Mutating a minibinder against GntX

The target was the DNA utilization protein GntX from Chitinibacteraceae.

Target sequence: MPQAQGQRCDDCKAHPPAFVHVAAAFSYGGWISALVLAAKNGRWSVCVALAHCAVPRLRLEARPACLVPIPLHAARLRERGYNQSAEIARVWGQALAVPVRAELLQRARDTPHQTGARRQTRRRNLRQAFRAHGDVAGLHIVLVDDVMTTGSTLHAAARCLRQAGAARVDAWVLARTL

Starting binder sequence: SDDDKKELKKFEEELEKLLKAGGGSEEAWEKVQKLFDRFVEFLKRGEPSEDIDEEIEKILKFFARFVKKYKKRR

Computed backbone of the complex, before any changes:
Amino acid sequence: MPQAQGQRCDDCKAHPPAFVHVAAAFSYGGWISALVLAAKNGRWSVCVALAHCAVPRLRLEARPACLVPIPLHAARLRERGYNQSAEIARVWGQALAVPVRAELLQRARDTPHQTGARRQTRRRNLRQAFRAHGDVAGLHIVLVDDVMTTGSTLHAAARCLRQAGAARVDAWVLARTL
Amino acid sequence: SDDDKKELKKFEEELEKLLKAGGGSEEAWEKVQKLFDRFVEFLKRGEPSEDIDEEIEKILKFFARFVKKYKKRR
Repeated sequence: MPQAQGQRCDDCKAHPPAFVHVAAAFSYGGWISALVLAAKNGRWSVCVALAHCAVPRLRLEARPACLVPIPLHAARLRERGYNQSAEIARVWGQALAVPVRAELLQRARDTPHQTGARRQTRRRNLRQAFRAHGDVAGLHIVLVDDVMTTGSTLHAAARCLRQAGAARVDAWVLARTL
Repeated sequence: SDDDKKELKKFEEELEKLLKAGGGSEEAWEKVQKLFDRFVEFLKRGEPSEDIDEEIEKILKFFARFVKKYKKRR
């Protein structure tokens, strides 16, 4: 269970934020970062073991309707052989009796990145990084990922699901930077 | 380092002792959780190296088996 404070909702009345409350099982650094890297480089058993070890640190105040792993780009999936976030979600879904609905969130097609792209163009590309699929209206969704650094990927995914009608989007990750 | 390997062996020994004592009680589970927290602190301070890589992975998998076993019984 995250002891990290959730995002404030003082501004929710006027302009509901596409906020994600994020819980992390571990701090990213030292051997934790090496283990996460090993998982990214195809060591599936390390990924599964980390996900199991994270379970007691996950504390639910409310049971979400489903877990949705962050989808991996097709090129990275071919290189890596599997999606770490999907494996983590599978382990957590089984341990917590929460369905995994990977189909609800997809990567949009890659938009060619122009050389020297301006900051505004980068932000537009991030806004279009994901597409919601299926019926997400009214759901409490938890996004699953292995590492959160800046949070930009999780924010883009959460925004996409909120715009599609999700009632609440949170995130659980194996590790985050401080 | 040789000191890191010795400390890892102590984690393994403590974990095996808890396995032999039986894993069904809430007291045993609390001890495993505390041991895991100590292991995580060790991991946060250590530098990755090939000479202790396999030992770290072995211990991590031991902890994973405890967590699976305990959650299954609940």

All structures and outcomes here are computed predictions, and none was measured in an experiment.

The first variant carried Lys61Phe in the binder's third helix, where the lysine had hydrogen-bonded to target Ser45. Our model estimated that the mutation diminished binding. The variant could not be placed reliably on the target, so there were no new contacts to explain the result. The starting design remained the incumbent.

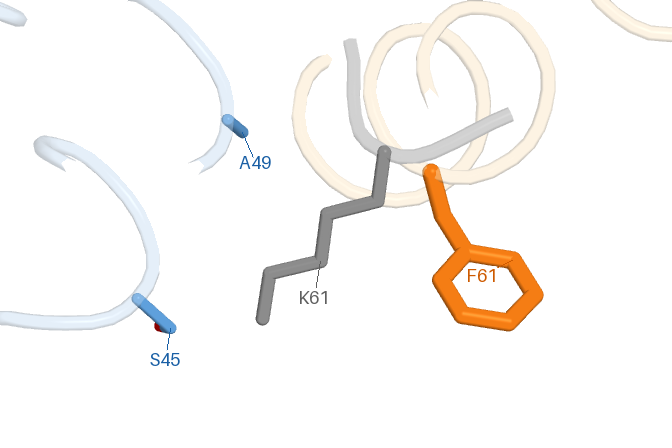
Lys61Phe overlaid on the earlier pose, with the old side chain in gray, the new one in orange, and target Ser45 and Ala49 in blue. In every panel, a dashed line is a polar contact in that particular model; the discussion ignores those that don't recur across predictions.

Ile56Val shortened a third-helix side chain that had rested against target Trp31 and Leu35. This binder was predicted to be far stronger and became the incumbent. Valine touched only Trp31, and binder Glu47 lost a backbone hydrogen bond to that tryptophan. Lost contacts do not explain a gain, though the smaller side chain may have let the helix settle more comfortably.

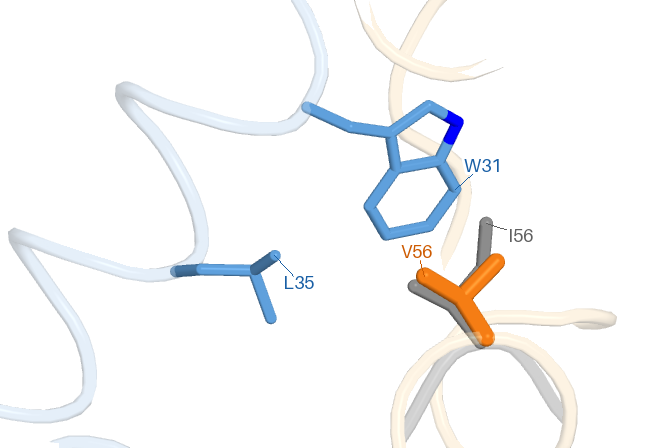
Ile56Val with target Trp31 and Leu35.

One turn earlier, Ile52Leu reshaped another side chain lying against target Trp31. The predicted effect on binding was favorable, and the mutation was carried forward. Leucine still met Trp31, and binder Val56 now reached target Leu35, although the salt bridge from binder Asp37 to target Arg57 disappeared. Moving the branch point away from the backbone probably suited both the helix and the hydrophobic cluster around the tryptophan.

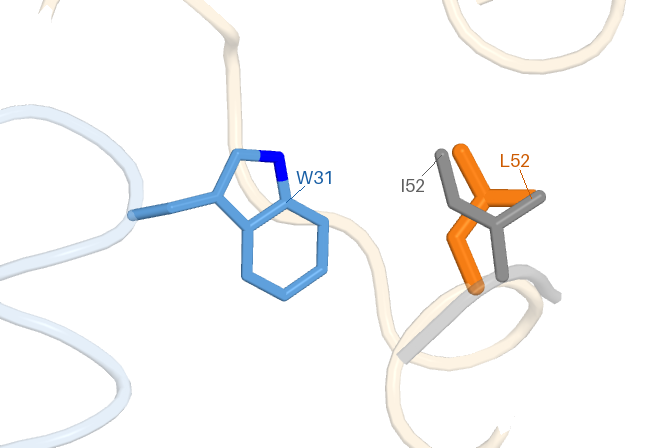
Ile52Leu with target Trp31.

Leu43Phe lay in the second helix, where the leucine had contacted target Trp31 and Ile32 and made a backbone-to-backbone hydrogen bond with Trp31. The computed verdict was a severely impaired binder, and the incumbent stayed. No trustworthy pose emerged. Backbone hydrogen bonds require close approach, which a rigid aromatic ring may have obstructed.

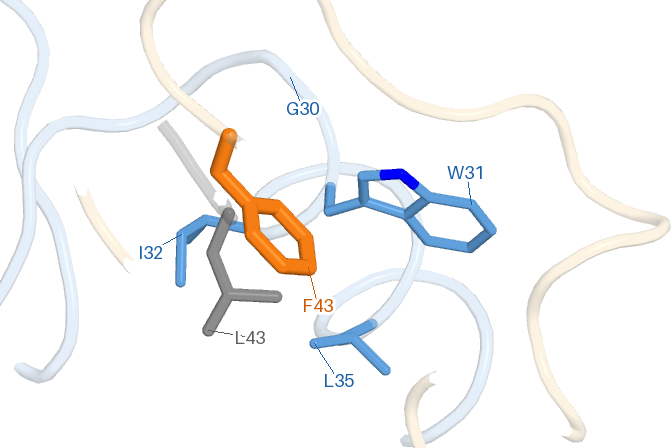
Leu43Phe overlaid on the earlier pose, with target Gly30, Trp31, Ile32 and Leu35.

The next variant combined Lys61Phe with Val67Thr in the third helix. The lysine had lain against target Ser45 and hydrogen-bonded to it, while the valine had touched target Pro56. Built from the incumbent, this was predicted to be the stronger binder, and both mutations were kept. Phe61 spread across target Ser45, Val46 and Ala49, and Thr67 stayed on Pro56. Binder Trp29 and Gln33 also met Pro56 and the Asp37 salt bridge returned, while binder Leu60 lost target Cys53. Covering more nonpolar surface plausibly helped, but neither mutation could be credited alone. Lys61Phe had fared worse in the starting design, so its value may have depended on Thr67 or on the changes at 52 and 56.

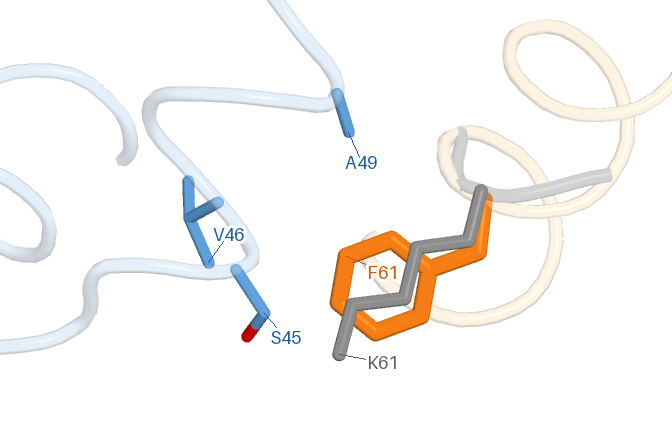
Lys61Phe with target Ser45, Val46 and Ala49.

Pro48Val and Ala64Phe were then made together. The proline, in the loop before the third helix, had nestled against target Gly30, Trp31 and Ala34, and the alanine had faced target Ala49 from that helix. Our model estimated that the pair greatly diminished binding, and neither was kept. It found no dependable arrangement of the complex. A reshaped loop, a ring crowded between helices, or both could have been responsible.

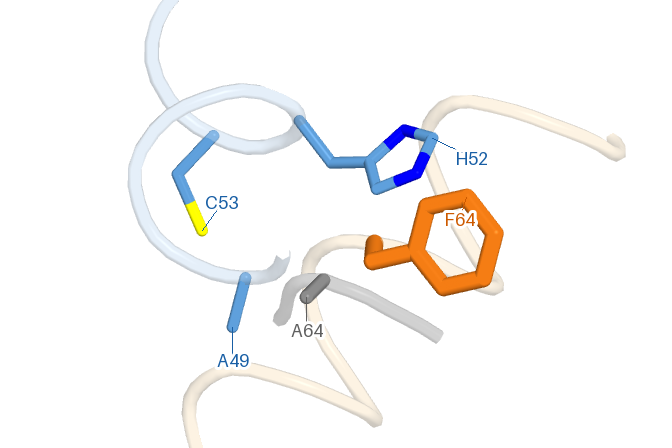
Ala64Phe with target Ala49, His52 and Cys53.

Phe61Met put a flexible chain in place of the ring covering target Ser45, Val46 and Ala49. This binder was predicted to be comparable to the incumbent, which was retained. Methionine covered the same residues, and binder Thr67 picked up target His52. In this background, the patch seemed to need a sizeable hydrophobic partner more than an aromatic one.

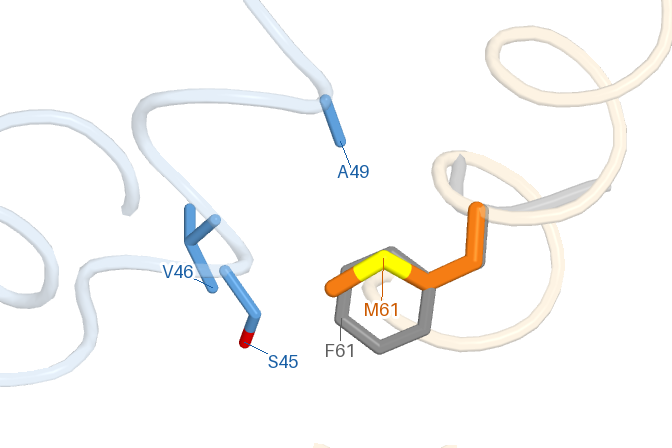
Phe61Met with target Ser45, Val46 and Ala49.

Asp37Ser and Phe42Arg changed the second helix together. The aspartate had formed the salt bridge with target Arg57, whereas the phenylalanine had only grazed target Trp31. Their predicted effect on binding was strongly detrimental, and both were dropped. The binder's placement became uncertain. Losing the charge pair may have mattered, although an earlier variant had improved without that bridge. Alternatively, arginine may have disturbed the binder's own hydrophobic packing. The two effects could not be separated.

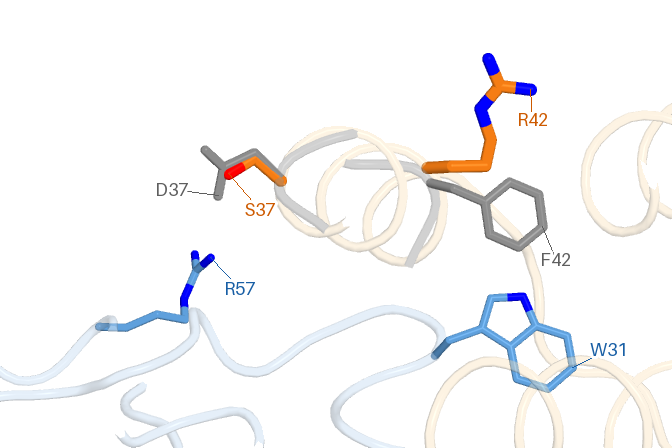
Asp37Ser and Phe42Arg with target Trp31 and Arg57.

Pro48Leu altered only the loop proline beside target Gly30, Trp31 and Ala34. The computed verdict was a much poorer binder, leaving the incumbent in place. Leucine held on to Trp31 but lost the other two. Proline's compact ring restricts the backbone, and it probably both shaped the loop and fitted this shallow surface in a way that leucine could not.

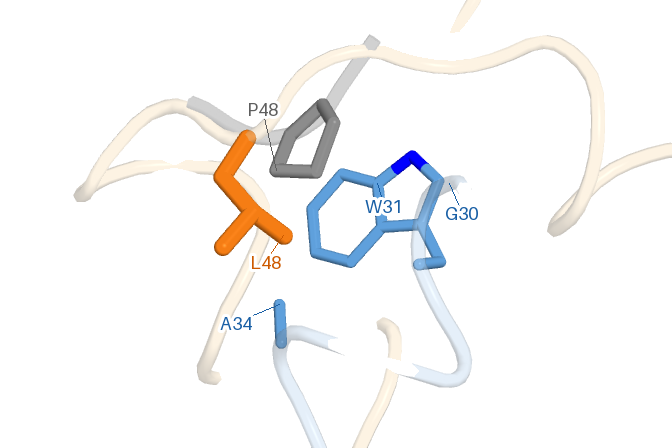
Pro48Leu with target Gly30, Trp31 and Ala34.

Lys68Leu replaced a third-helix lysine that had lain along target His52. Set against the incumbent, this variant was predicted to be the weaker binder and was discarded. Leucine hardly reached the histidine. Lysine's long, flexible chain offers nonpolar contact while leaving its charge in water, which may have suited this partly polar spot better.

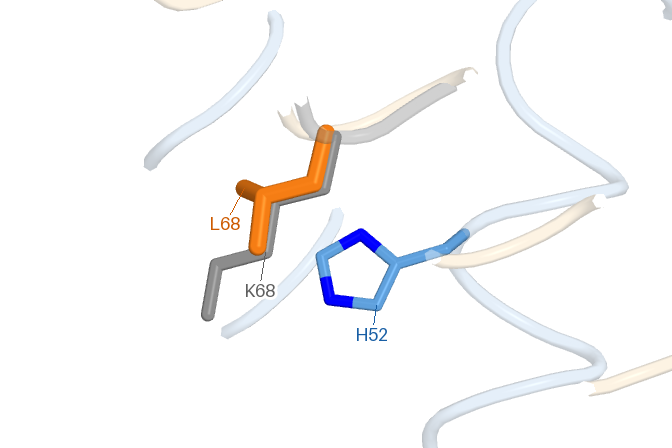
Lys68Leu with target His52.

Pro48Phe introduced an aromatic ring where the proline met target Gly30, Trp31 and Ala34. Our model estimated that it sharply diminished binding, so proline stayed. No reliable pose was obtained. Together with the leucine result, this suggested that extra hydrophobic bulk could not replace proline's shape and rigidity.

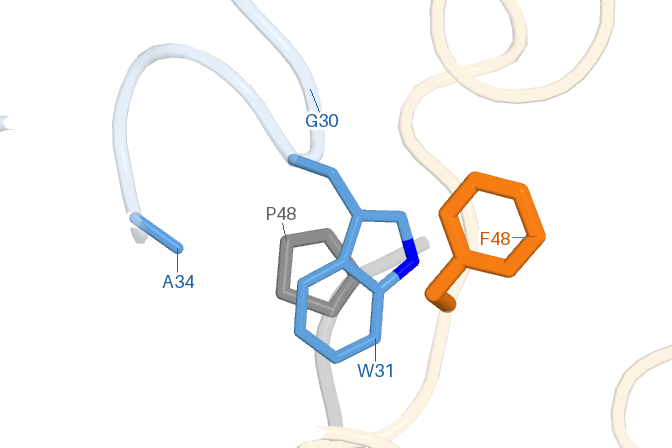
Pro48Phe overlaid on the earlier pose, with target Gly30, Trp31 and Ala34.

Ala64Val enlarged the small side chain facing target Ala49. This binder was predicted to be far weaker than the incumbent and was set aside. Valine touched target His52 as well as Ala49, and binder Leu60 shifted from target Leu35 to Cys53. Binder Trp29 and Gln33 both lost target Pro56. The added bulk probably wedged the helices out of position, which would also fit the earlier variant containing Phe64. A contact gained locally can cost others across the interface.

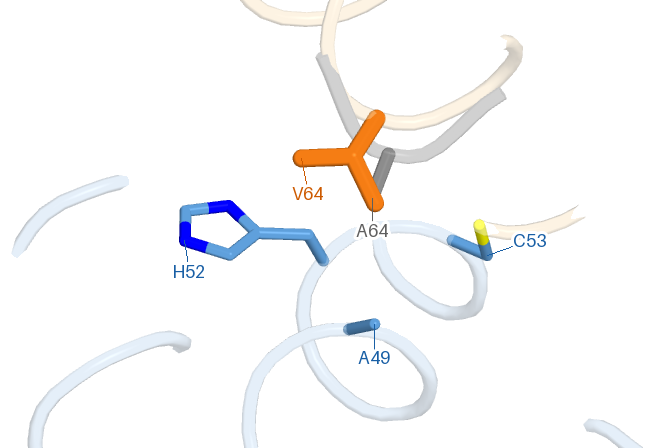
Ala64Val with target Ala49, His52 and Cys53.

Phe36Tyr added a hydroxyl to a second-helix ring that had sat against target Phe26 and Cys53. The predicted effect on binding was detrimental, and phenylalanine was retained. Tyrosine hydrogen-bonded to the Cys53 backbone and touched target Cys53, Pro56 and Arg57, but left Phe26. Binder Leu60 gained Cys53, while Trp29 and Gln33 lost Pro56 and the Asp37 salt bridge broke. Satisfying the hydroxyl apparently drew the ring away from its hydrophobic partner.

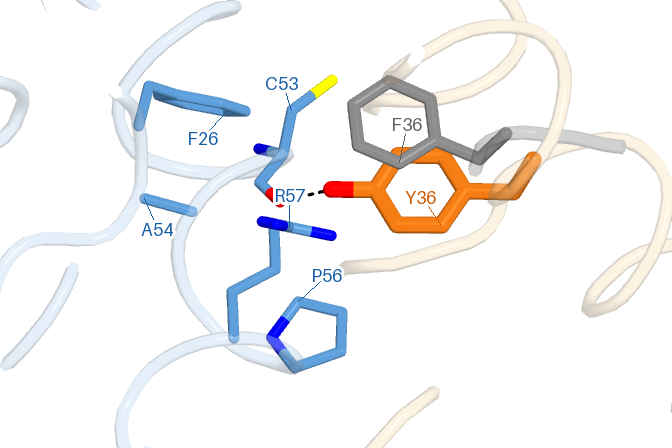
Phe36Tyr with target Phe26, Cys53, Ala54, Pro56 and Arg57.

Phe36His offered target Phe26 and Cys53 a smaller, polar ring in place of the same phenylalanine. The computed verdict was a greatly impaired binder, and the incumbent stood. Histidine also hydrogen-bonded to the Cys53 backbone but kept none of phenylalanine's packing. Binder Leu60 and Ala64 gained target Cys53 and His52, respectively, while Trp29 and Gln33 again lost Pro56. Both substitutions suggested that a hydrogen bond here was poor compensation for lost nonpolar contact.

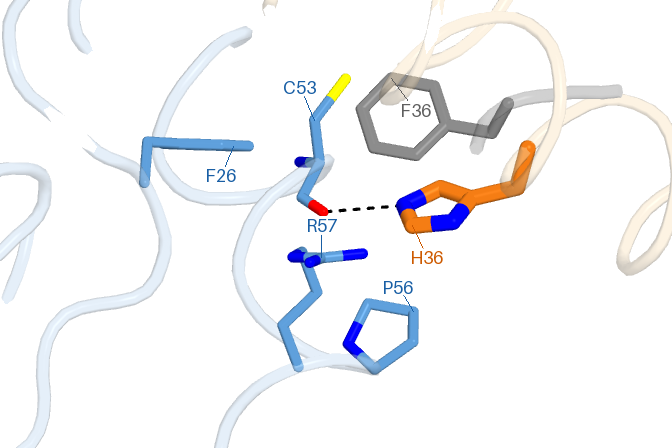
Phe36His with target Phe26, Cys53, Pro56 and Arg57.

Lys71Tyr lay near the end of the third helix, where the lysine had only brushed target Val55. This variant was predicted to be the stronger binder and replaced the incumbent. Tyrosine settled against target Val55 and Ala95, and binder Thr67 gained target His52. That threonine contact had also appeared in the neutral Phe61Met variant, so the likelier benefit was the broad ring covering a hydrophobic patch that lysine had left largely unused.

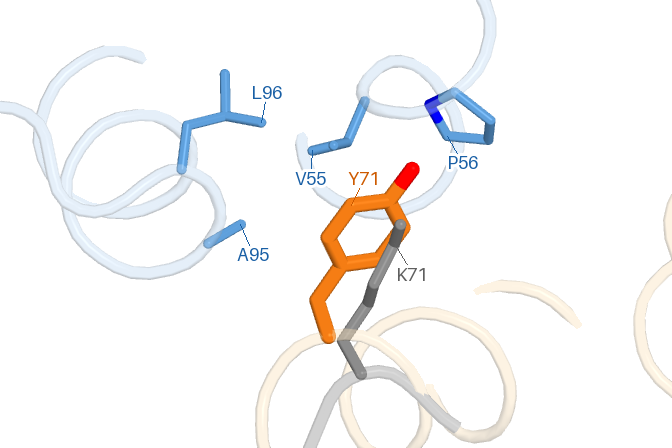
Lys71Tyr with target Val55, Pro56, Ala95 and Leu96.

The best design overall carried Ile52Leu, Ile56Val, Lys61Phe, Val67Thr and Lys71Tyr. It was predicted to bind far better than the starting design, with a confidently modelled interface.

Final binder sequence: SDDDKKELKKFEEELEKLLKAGGGSEEAWEKVQKLFDRFVEFLKRGEPSEDLDEEVEKILFFFARFTKKYYKRR

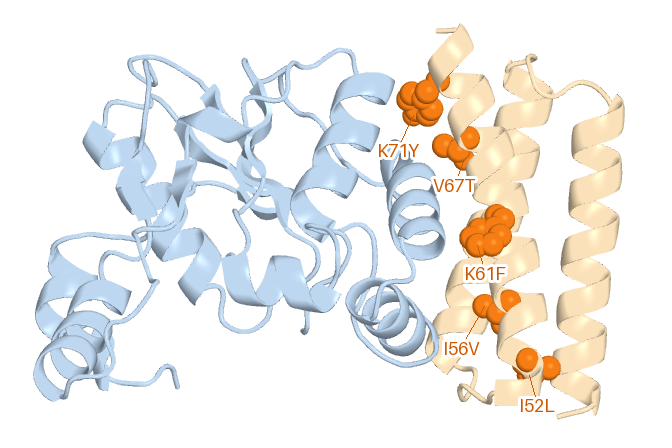
The final complex, with the target in pale blue, the binder in pale orange, and side chains that differ from the start as orange spheres.

The predictions favored a closely fitted, mostly hydrophobic interface. Around target Trp31, they preferred leucine at binder positions 43 and 52, proline at 48 and the smaller valine at 56. Along the target helix running from Ser45 to Arg57, they favored phenylalanine at 36, alanine at 64 and a long lysine at 68. Position 61 accepted phenylalanine or methionine alongside Thr67 and the changes at 52 and 56, and tyrosine at 71 extended the interface to target Val55 and Ala95. Binder Leu60 supplied further nonpolar contact, and Asp37 and Glu57 paired with target Arg57 and Arg43, respectively, though none of these three was tested alone. The predictions argued against added bulk at 43 or 64, replacing the loop proline, shortening Lys68 to leucine, and polar rings at 36, even when these brought a new hydrogen bond.